A lysine on one helix of this MarR family transcriptional regulator offers a binder both a charged tip and a long nonpolar stem. It lies in a site made of helices and neighbouring strands, and the binder facing it is a nanobody.

Target sequence: MKNAKQSRCVIGIKGQTPDPDYPVDIWFDSLKSVANVLSKENQELLKVIAEQQPQSVTELAALTGRAVSNVSRTLKTLGKYSLVEMQSTKTMLRPTVIHQEFLVVVNNDK

Starting nanobody: AVQLQASGGGFVQPGGSLRLSCAASGFTLDDYLVGWFRQAPGKEREFVSYILDPLNVIYYEDSVKGRFTISRDNSKNTVYLQMNSLRAEDTATYYCAAQDDLKSDSDEDNYDYWGQGTQVTVSS

Computed backbone of the complex, before any changes:
């Protein structure tokens, strides 16, 4: 459990009591929103970013065989949840990922 | 339809300040990368700055860095360019533009929607 364990993102659901053993990194409105944002397709995009380290959104689109417009929309969504960051230059936006491992904490008591 | 309206230009002495506004309708600003460009008489249009808030992306051309500040007010669906310490070489027509793809940020050919320009004149 090398570097992935240290980069684990703990996801909590807004309105539920936090577990002190699992400090929440990112709050989502519902479990449904977690499933929509961390869909299989979006998880695969995060994996490509982490493993292949594209230097631009255009390169990421090429690596995944997806339209630039489709990848751009996904990156904006992931960015709203702090799951991707962008490094900007004069000529390019380069995506990076913070986390490759996720723990979703659901507490039905609250 | 997507529409942009640039405003806030004017005449100002060197060292003065102006705030330009780019108001958007037909879309929310946080879904688009919004850029400012400028064109001086007889010159090619050049990049100034851009902002894309959901990814915390802001970039400035070197010639304006430290003097200009780009910002967004979501409640007014508006992007601002605060221009301080203005110089004669800042005299130009300023344009705002938007793209929904995250291609090249400073290449005007990647921006799909353009506002009308607003004139900034810096002279004694």
């Amino acid at each position: 459990m090398k570097n992935a364990k240290q980069s684990r993102c703990v996801i909590g659901i807004k309105g539920q009591t936090p577990d002190p053993d699992y400090p929440v990194d990112i709050w989502f409105d519902s479990l449904k929103s977690v499933a929509n944002v961390l869909s299989k397709e979006n998880q695969e995009l995060l994996k490509v970013i982490a493993e292949q380290q594209p230097q631009s959104v255009t390169e990421l689109a090429a690596l995944t065989g997806r339209a630039v417009s489709n990848v751009s929309r996904t990156l904006k969504t992931l960015g709203k949840y702090s799951l991707v960051e962008m490094q900007s230059t004069k000529t390019m936006l380069r995506p990076t990922v913070i986390h490759q491992e996720f723990l979703v904490v659901v507490n039905n008591d609250k | 339809a997507v529409q942009l309206q640039a405003s806030g230009g004017g005449f100002v002495q060197p060292g003065g300040s102006l705030r330009l506004s780019c108001a958007a309708s037909g879309f929310t600003l946080d879904d688009y990368l919004v850029g400012w460009f400028r064109q001086a008489p007889g010159k090619e249009r050049e990049f100034v700055s851009y902002i894309l808030d959901p990814l915390n992306v802001i970039y400035y051309e070197d010639s304006v860095k430290g003097r200009f500040t780009i910002s967004r007010d979501n409640s007014k669906n508006t992007v601002y360019l605060q221009m301080n310490s203005l110089r004669a070489e800042d005299t130009a027509t300023y344009y705002c533009a938007a793209q929904d793809d995250l291609k090249s940020d400073s290449d005007e050919d990647n921006y799909d929607y353009w506002g009308q320009g607003t004139q900034v004149t810096v002279s004694s």

All structures and binding changes here come from computation, with nothing measured. Residues are numbered sequentially along each chain, not by an antibody scheme, and every substitution is in the nanobody.

Q: L33 in CDR1 grazes target L93, and Y50 in CDR2 grazes target S88, T89 and L93. What would you expect L33→M with Y50→T to do to binding?

A: Strengthen it, by prediction, and this becomes the running best. M33 settles against target L93, while T50 makes no lasting contact. Binder P54 and L55 now reach target K76, and L55 forms a backbone hydrogen bond with target M86. Flexible methionine and smaller threonine may let CDR2 sit closer, though this design cannot separate their effects.

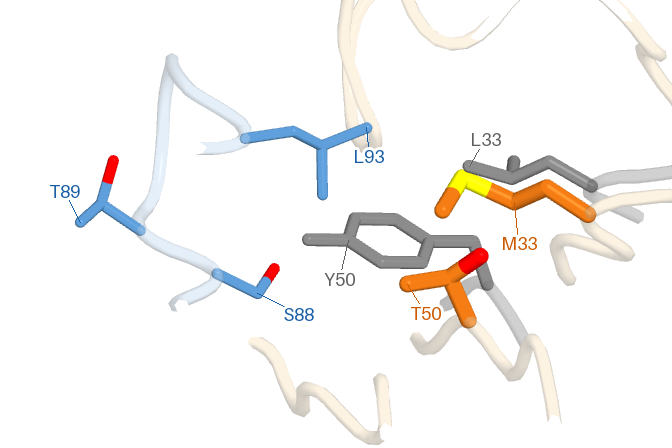
Y50→T and L33→M beside target S88, T89 and L93, with old side chains gray, new ones orange and target residues blue. Dashes in these pictures mark polar contacts in a single prediction; the description keeps to bonds found in a majority of the models.

Q: M33 rests on target L93. With M33→W, would the nanobody hold on more firmly?

A: No, far less firmly in the model, so methionine stays. No reliable bound arrangement emerges. The rigid indole is probably too bulky for a space that accepts leucine or methionine.

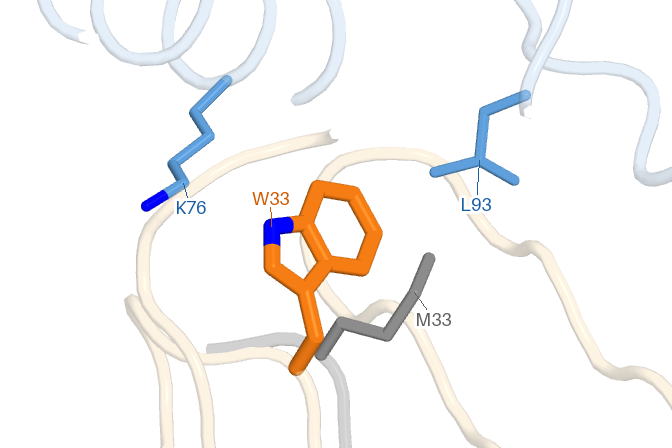
M33→W with target K76 and L93.

Q: Y59 in CDR2 lies against target S88, T89 and K90, and S104 in CDR3 skims target T91 and L93. Is the Y59→L, S104→H variant a poorer binder than the running best?

A: No, it is predicted to be equivalent, and neither substitution is kept. L59 retains only target K90, while H104 meets target T91 and hydrogen-bonds to its backbone. Gains in CDR3 may offset the lost aromatic surface.

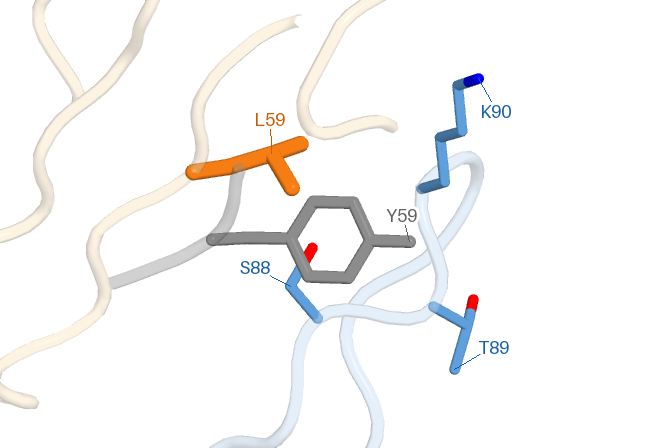
Y59→L with target S88, T89 and K90.

Q: In CDR3, L102 nestles among target V57, S72 and K76, its backbone bonding to S72. Binder D105 hydrogen-bonds to target S88 and touches L93. What would you expect from L102→Q with D105→Y?

A: Much weaker predicted binding, and both are dropped. The model cannot place the nanobody with confidence. Polar glutamine may suit the leucine's niche poorly, or tyrosine may crowd the strands.

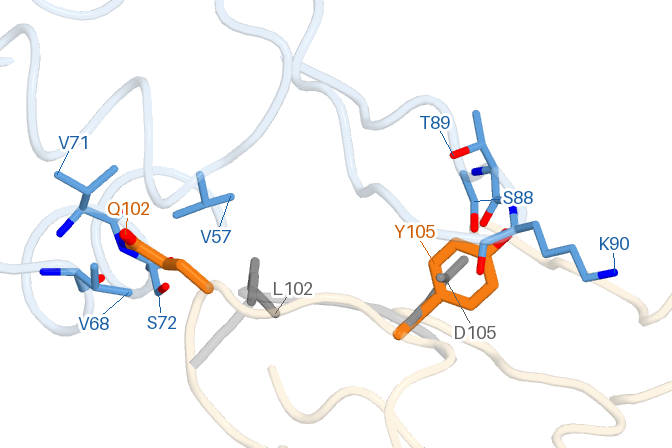
L102→Q and D105→Y laid onto the earlier design's pose, near target V57, S72, S88 and K90.

Q: L55 in CDR2 contacts target L75, K76, V84 and M86, while D105 meets target S88 and L93. Would L55→E with D105→I give a firmer hold?

A: No, the computed hold is looser, and the running best stands. E55 only brushes target G79 and K80, although I105 spreads over target S88, T91, M92 and L93. A charge in a largely hydrophobic patch is a plausible cause, but the two changes are not tested apart.

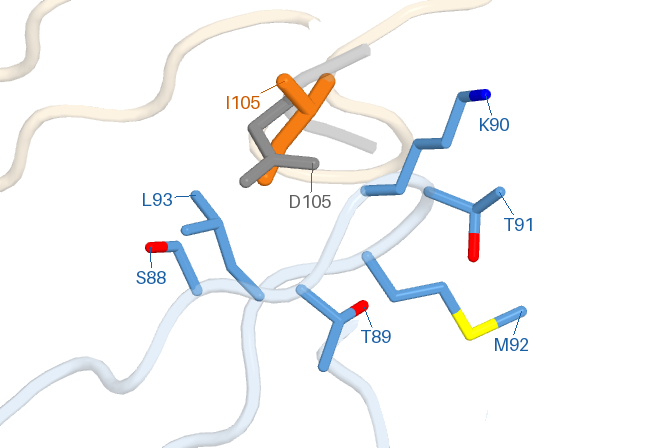
D105→I with target S88, T91, M92 and L93.

Q: D100 in CDR3 hydrogen-bonds through its backbone to target K76. Is the D100→E variant a poorer binder?

A: No, it is modelled as equivalent, and aspartate stays. E100 keeps the bond, while binder L102 loses touch with target V57. A backbone interaction presumably depends little on side-chain length.

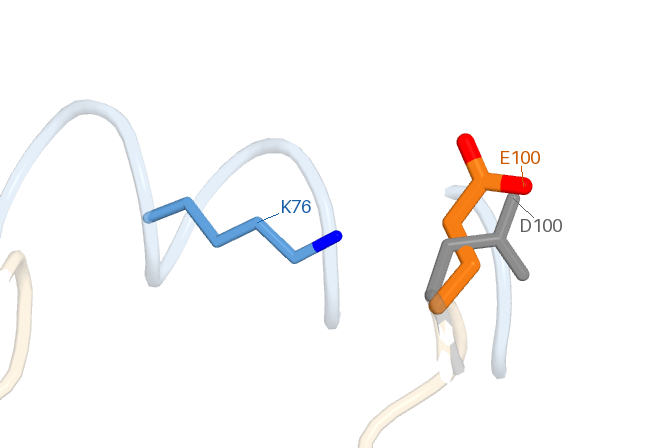
D100→E with target K76.

Q: Y59 covers target S88, T89 and K90, and D101 in CDR3 sits against target V68 and S69. What might Y59→V with D101→K do to binding?

A: Weaken it greatly, the model predicts, so neither is carried forward. There is no trustworthy structure to inspect. Valine's shorter reach, the charge reversal beside a lysine-rich site, or both could be responsible.

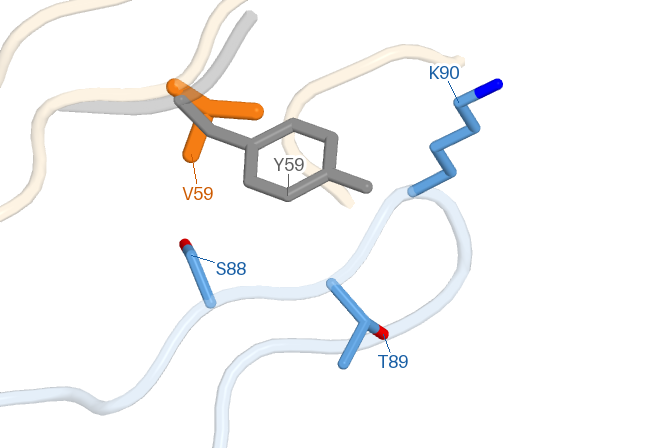
Y59→V with target S88, T89 and K90.

Q: Would Y59→W alone, replacing the ring that lies along target S88, T89 and K90, tighten the grip?

A: No, the predicted grip is about the same, and tyrosine remains. W59 touches target S88 and K90, and binder D100 gains a salt bridge to target K76. Another aromatic ring seems able to do much the same job.

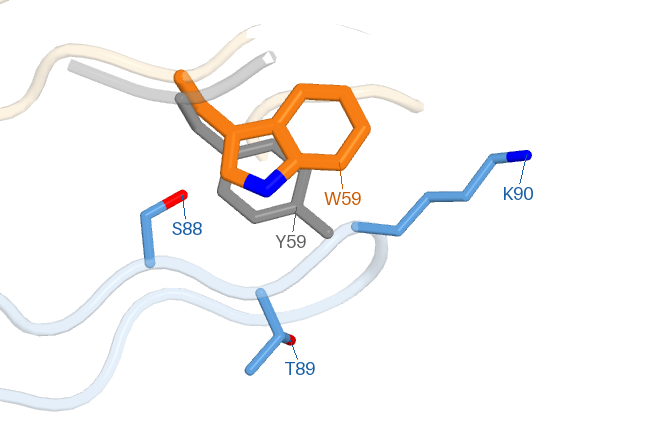
Y59→W with target S88, T89 and K90.

Q: D105 hydrogen-bonds to target S88 and leans on L93. Does D105→N make a poorer binder than the running best?

A: No, a better one by prediction, and it becomes the running best. N105 still touches target L93 but bonds to the backbone of target T89. Unlike aspartate, asparagine can donate a hydrogen bond, and a neutral side chain probably costs less to shield from water here.

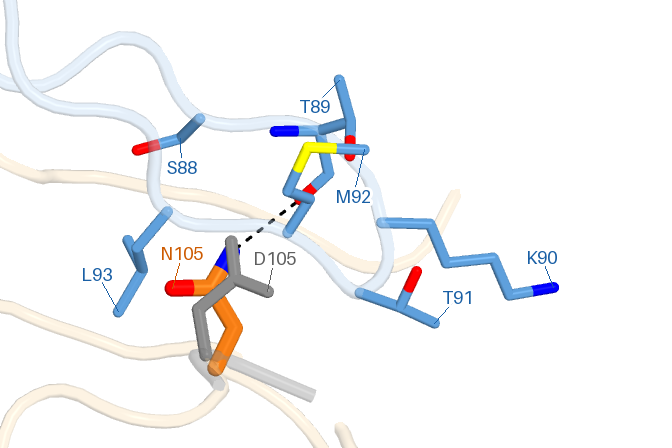
D105→N with target S88, T89 and L93.

Q: P54 in CDR2 rests against target K76 and K80. What, if anything, would you expect P54→A to do?

A: Probably nothing, as computed binding is about level, and proline stays. A54 touches the same lysines, suggesting that this contact does not need proline's rigid ring.

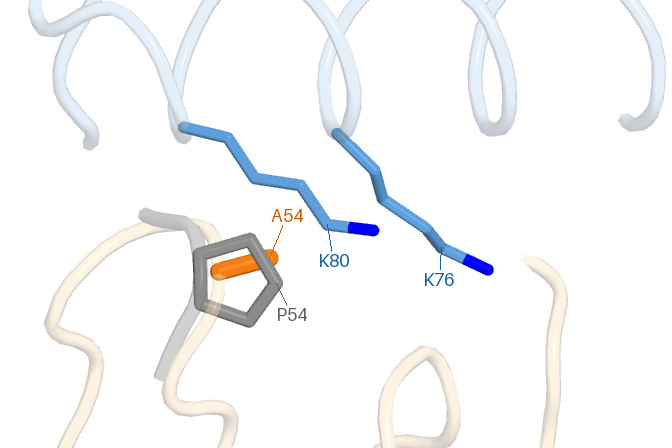
P54→A with target K76 and K80.

Q: The backbone of D100 still bonds to target K76. With N105 now in the nanobody, would D100→E make it hold more firmly?

A: No, about as firmly as before in the model, and it is not kept. The backbone bond persists, though binder P54 slips off target K76. The longer acid again appears to add nothing.

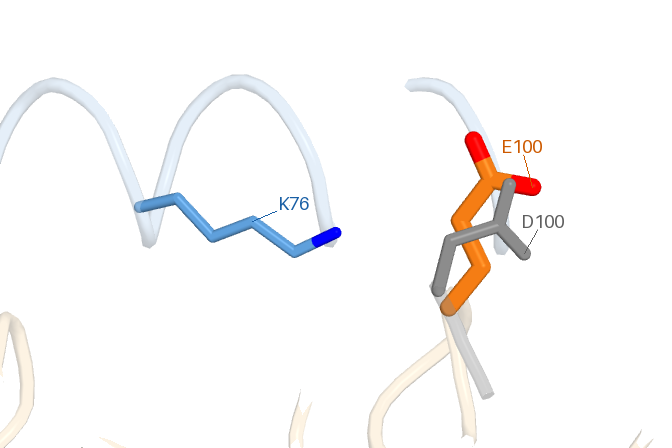
D100→E beside target K76.

Q: P54 contacts target K76 and K80, while N105 bonds to the backbone of target T89 and touches L93. Is the P54→V, N105→L variant a poorer binder?

A: No, it is predicted to bind better and takes over as the running best. V54 keeps the lysine contacts, L105 lies against target S88, and binder N56 now touches and hydrogen-bonds to target E85. Nonpolar side chains may seat the loops more snugly, but neither substitution can be credited alone.

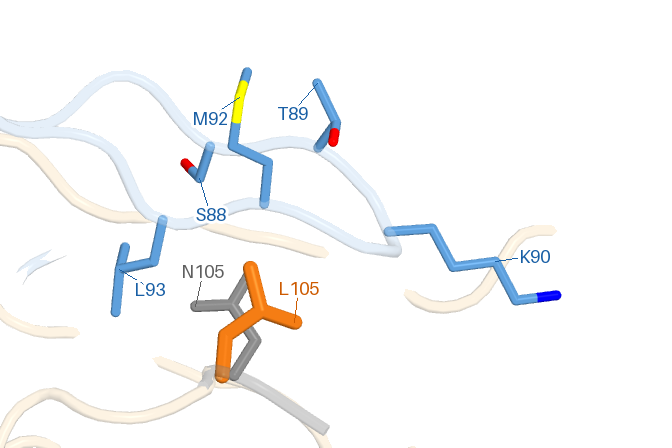
N105→L with target S88, T89 and L93.

Q: T50 has no lasting contact with the target. What would you expect T50→Y to do to binding?

A: Weaken it, by prediction, so threonine stays. Y50 reaches target S88 and bonds to the backbone of T89, but binder L55 loses target L75, V84 and E85. The large ring seems to gain its contacts by prising a more valuable part of CDR2 away.

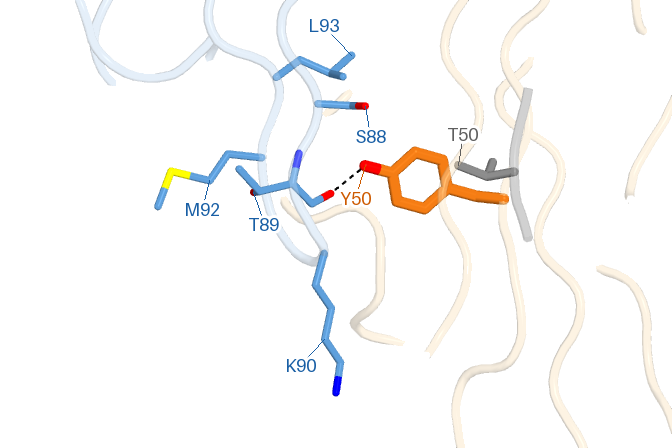
T50→Y with target S88, T89 and L93.

Q: N56 in CDR2 touches and hydrogen-bonds to target E85. With N56→G, would the nanobody hold on more firmly?

A: No, the expected hold is much the same, and asparagine remains. G56 only grazes target M86, and binder V54 loses target K76. The lost hydrogen bond may be worth little because water can replace it.

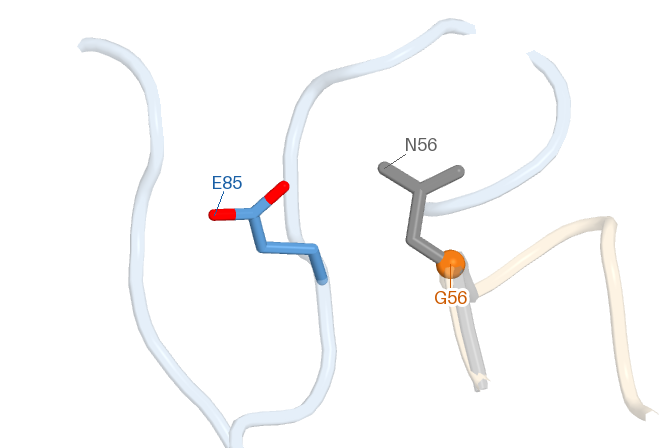
N56→G with target E85.

Q: M33 meets target L93, and L55 fits among target L75, K76, V84, E85 and M86. Is the M33→D, L55→V variant poorer than the running best?

A: Yes, its predicted binding is far poorer, and it is set aside. No convincing complex forms in the model. Aspartate would put a charge beside a leucine, and valine may be too short to fill its patch, so either could contribute.

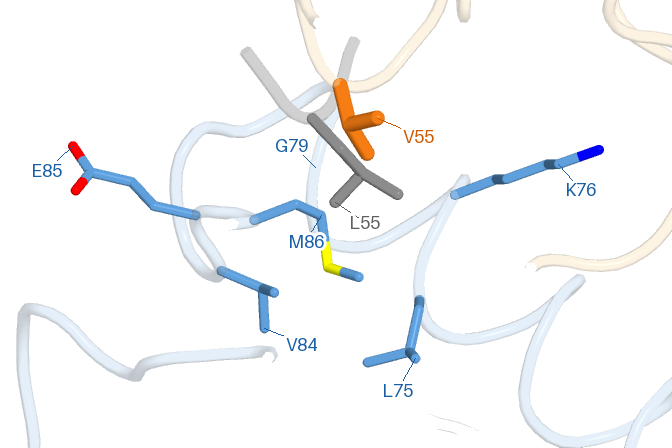
L55→V with target L75, K76, V84 and M86.

Q: L55 fills that same patch and pairs backbones with target M86. Binder Y59 lies along target S88 to K90, bonding to the K90 backbone. What would you expect from L55→Q with Y59→E?

A: A large fall in computed binding, so both are dropped. Q55 bonds to the backbones of target G79 and V84 and touches G79 and M86, while E59 bonds to target S88. Binder N56 loses target E85, and binder V57 loses target M86. The new polar bonds probably cannot repay the lost nonpolar contact, though each substitution's share is unknown.

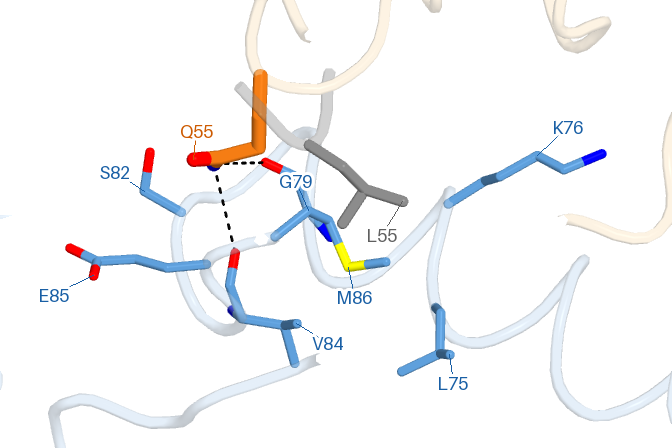
L55→Q with target G79, V84 and M86.

Q: L105 lies against target S88. Would L105→I give a firmer hold?

A: No, the modelled hold is about equal, and leucine stays. I105 touches target L93 as well as S88, but the position appears indifferent to where the side chain branches.

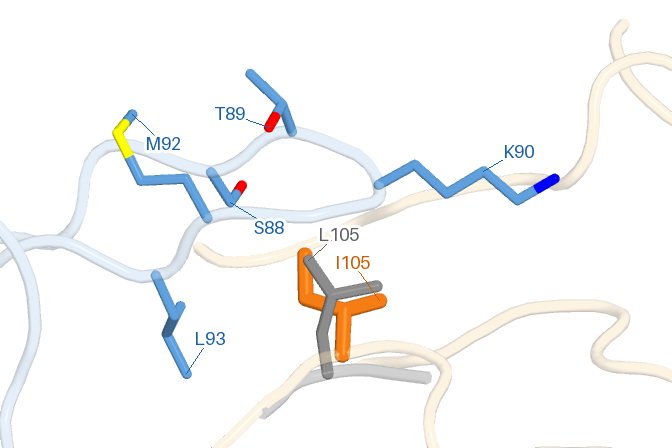
L105→I with target S88 and L93.

The best design overall carries L33→M, Y50→T, P54→V and D105→L. It is predicted to bind far better than the start, with moderate confidence in the modelled interface.

Its sequence: AVQLQASGGGFVQPGGSLRLSCAASGFTLDDYMVGWFRQAPGKEREFVSTILDVLNVIYYEDSVKGRFTISRDNSKNTVYLQMNSLRAEDTATYYCAAQDDLKSLSDEDNYDYWGQGTQVTVSS

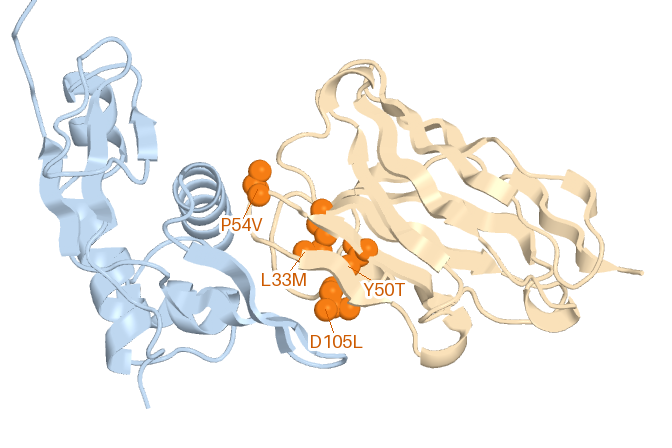
The whole final complex, with the target pale blue, the binder pale orange and side chains that differ from the start as orange spheres.

The predictions favor a binder that lays nonpolar side chains across this target's helices and strands. Binder L55 occupies the patch around target L75, V84 and M86, binder M33 covers target L93, and binder L102 sits among target V57, S72 and K76. An aromatic ring at binder position 59, tyrosine or tryptophan, suits target S88 to K90. Binder D31 and D100 pair with target K80 and K76 respectively, and glutamate serves equally at 100.

Elsewhere on the binder, the predictions favor small threonine over tyrosine at 50 and an uncharged, medium-sized residue such as leucine or isoleucine at 105. Position 54 accepts compact nonpolar residues, and 56 can do without its side chain. They argue against tryptophan at 33 and against added bulk that displaces L55. Less certainly, since these changes come only in pairs, they disfavor polar or shorter residues at 55, aspartate at 33, valine or glutamate at 59, lysine at 101, glutamine at 102 and tyrosine at 105.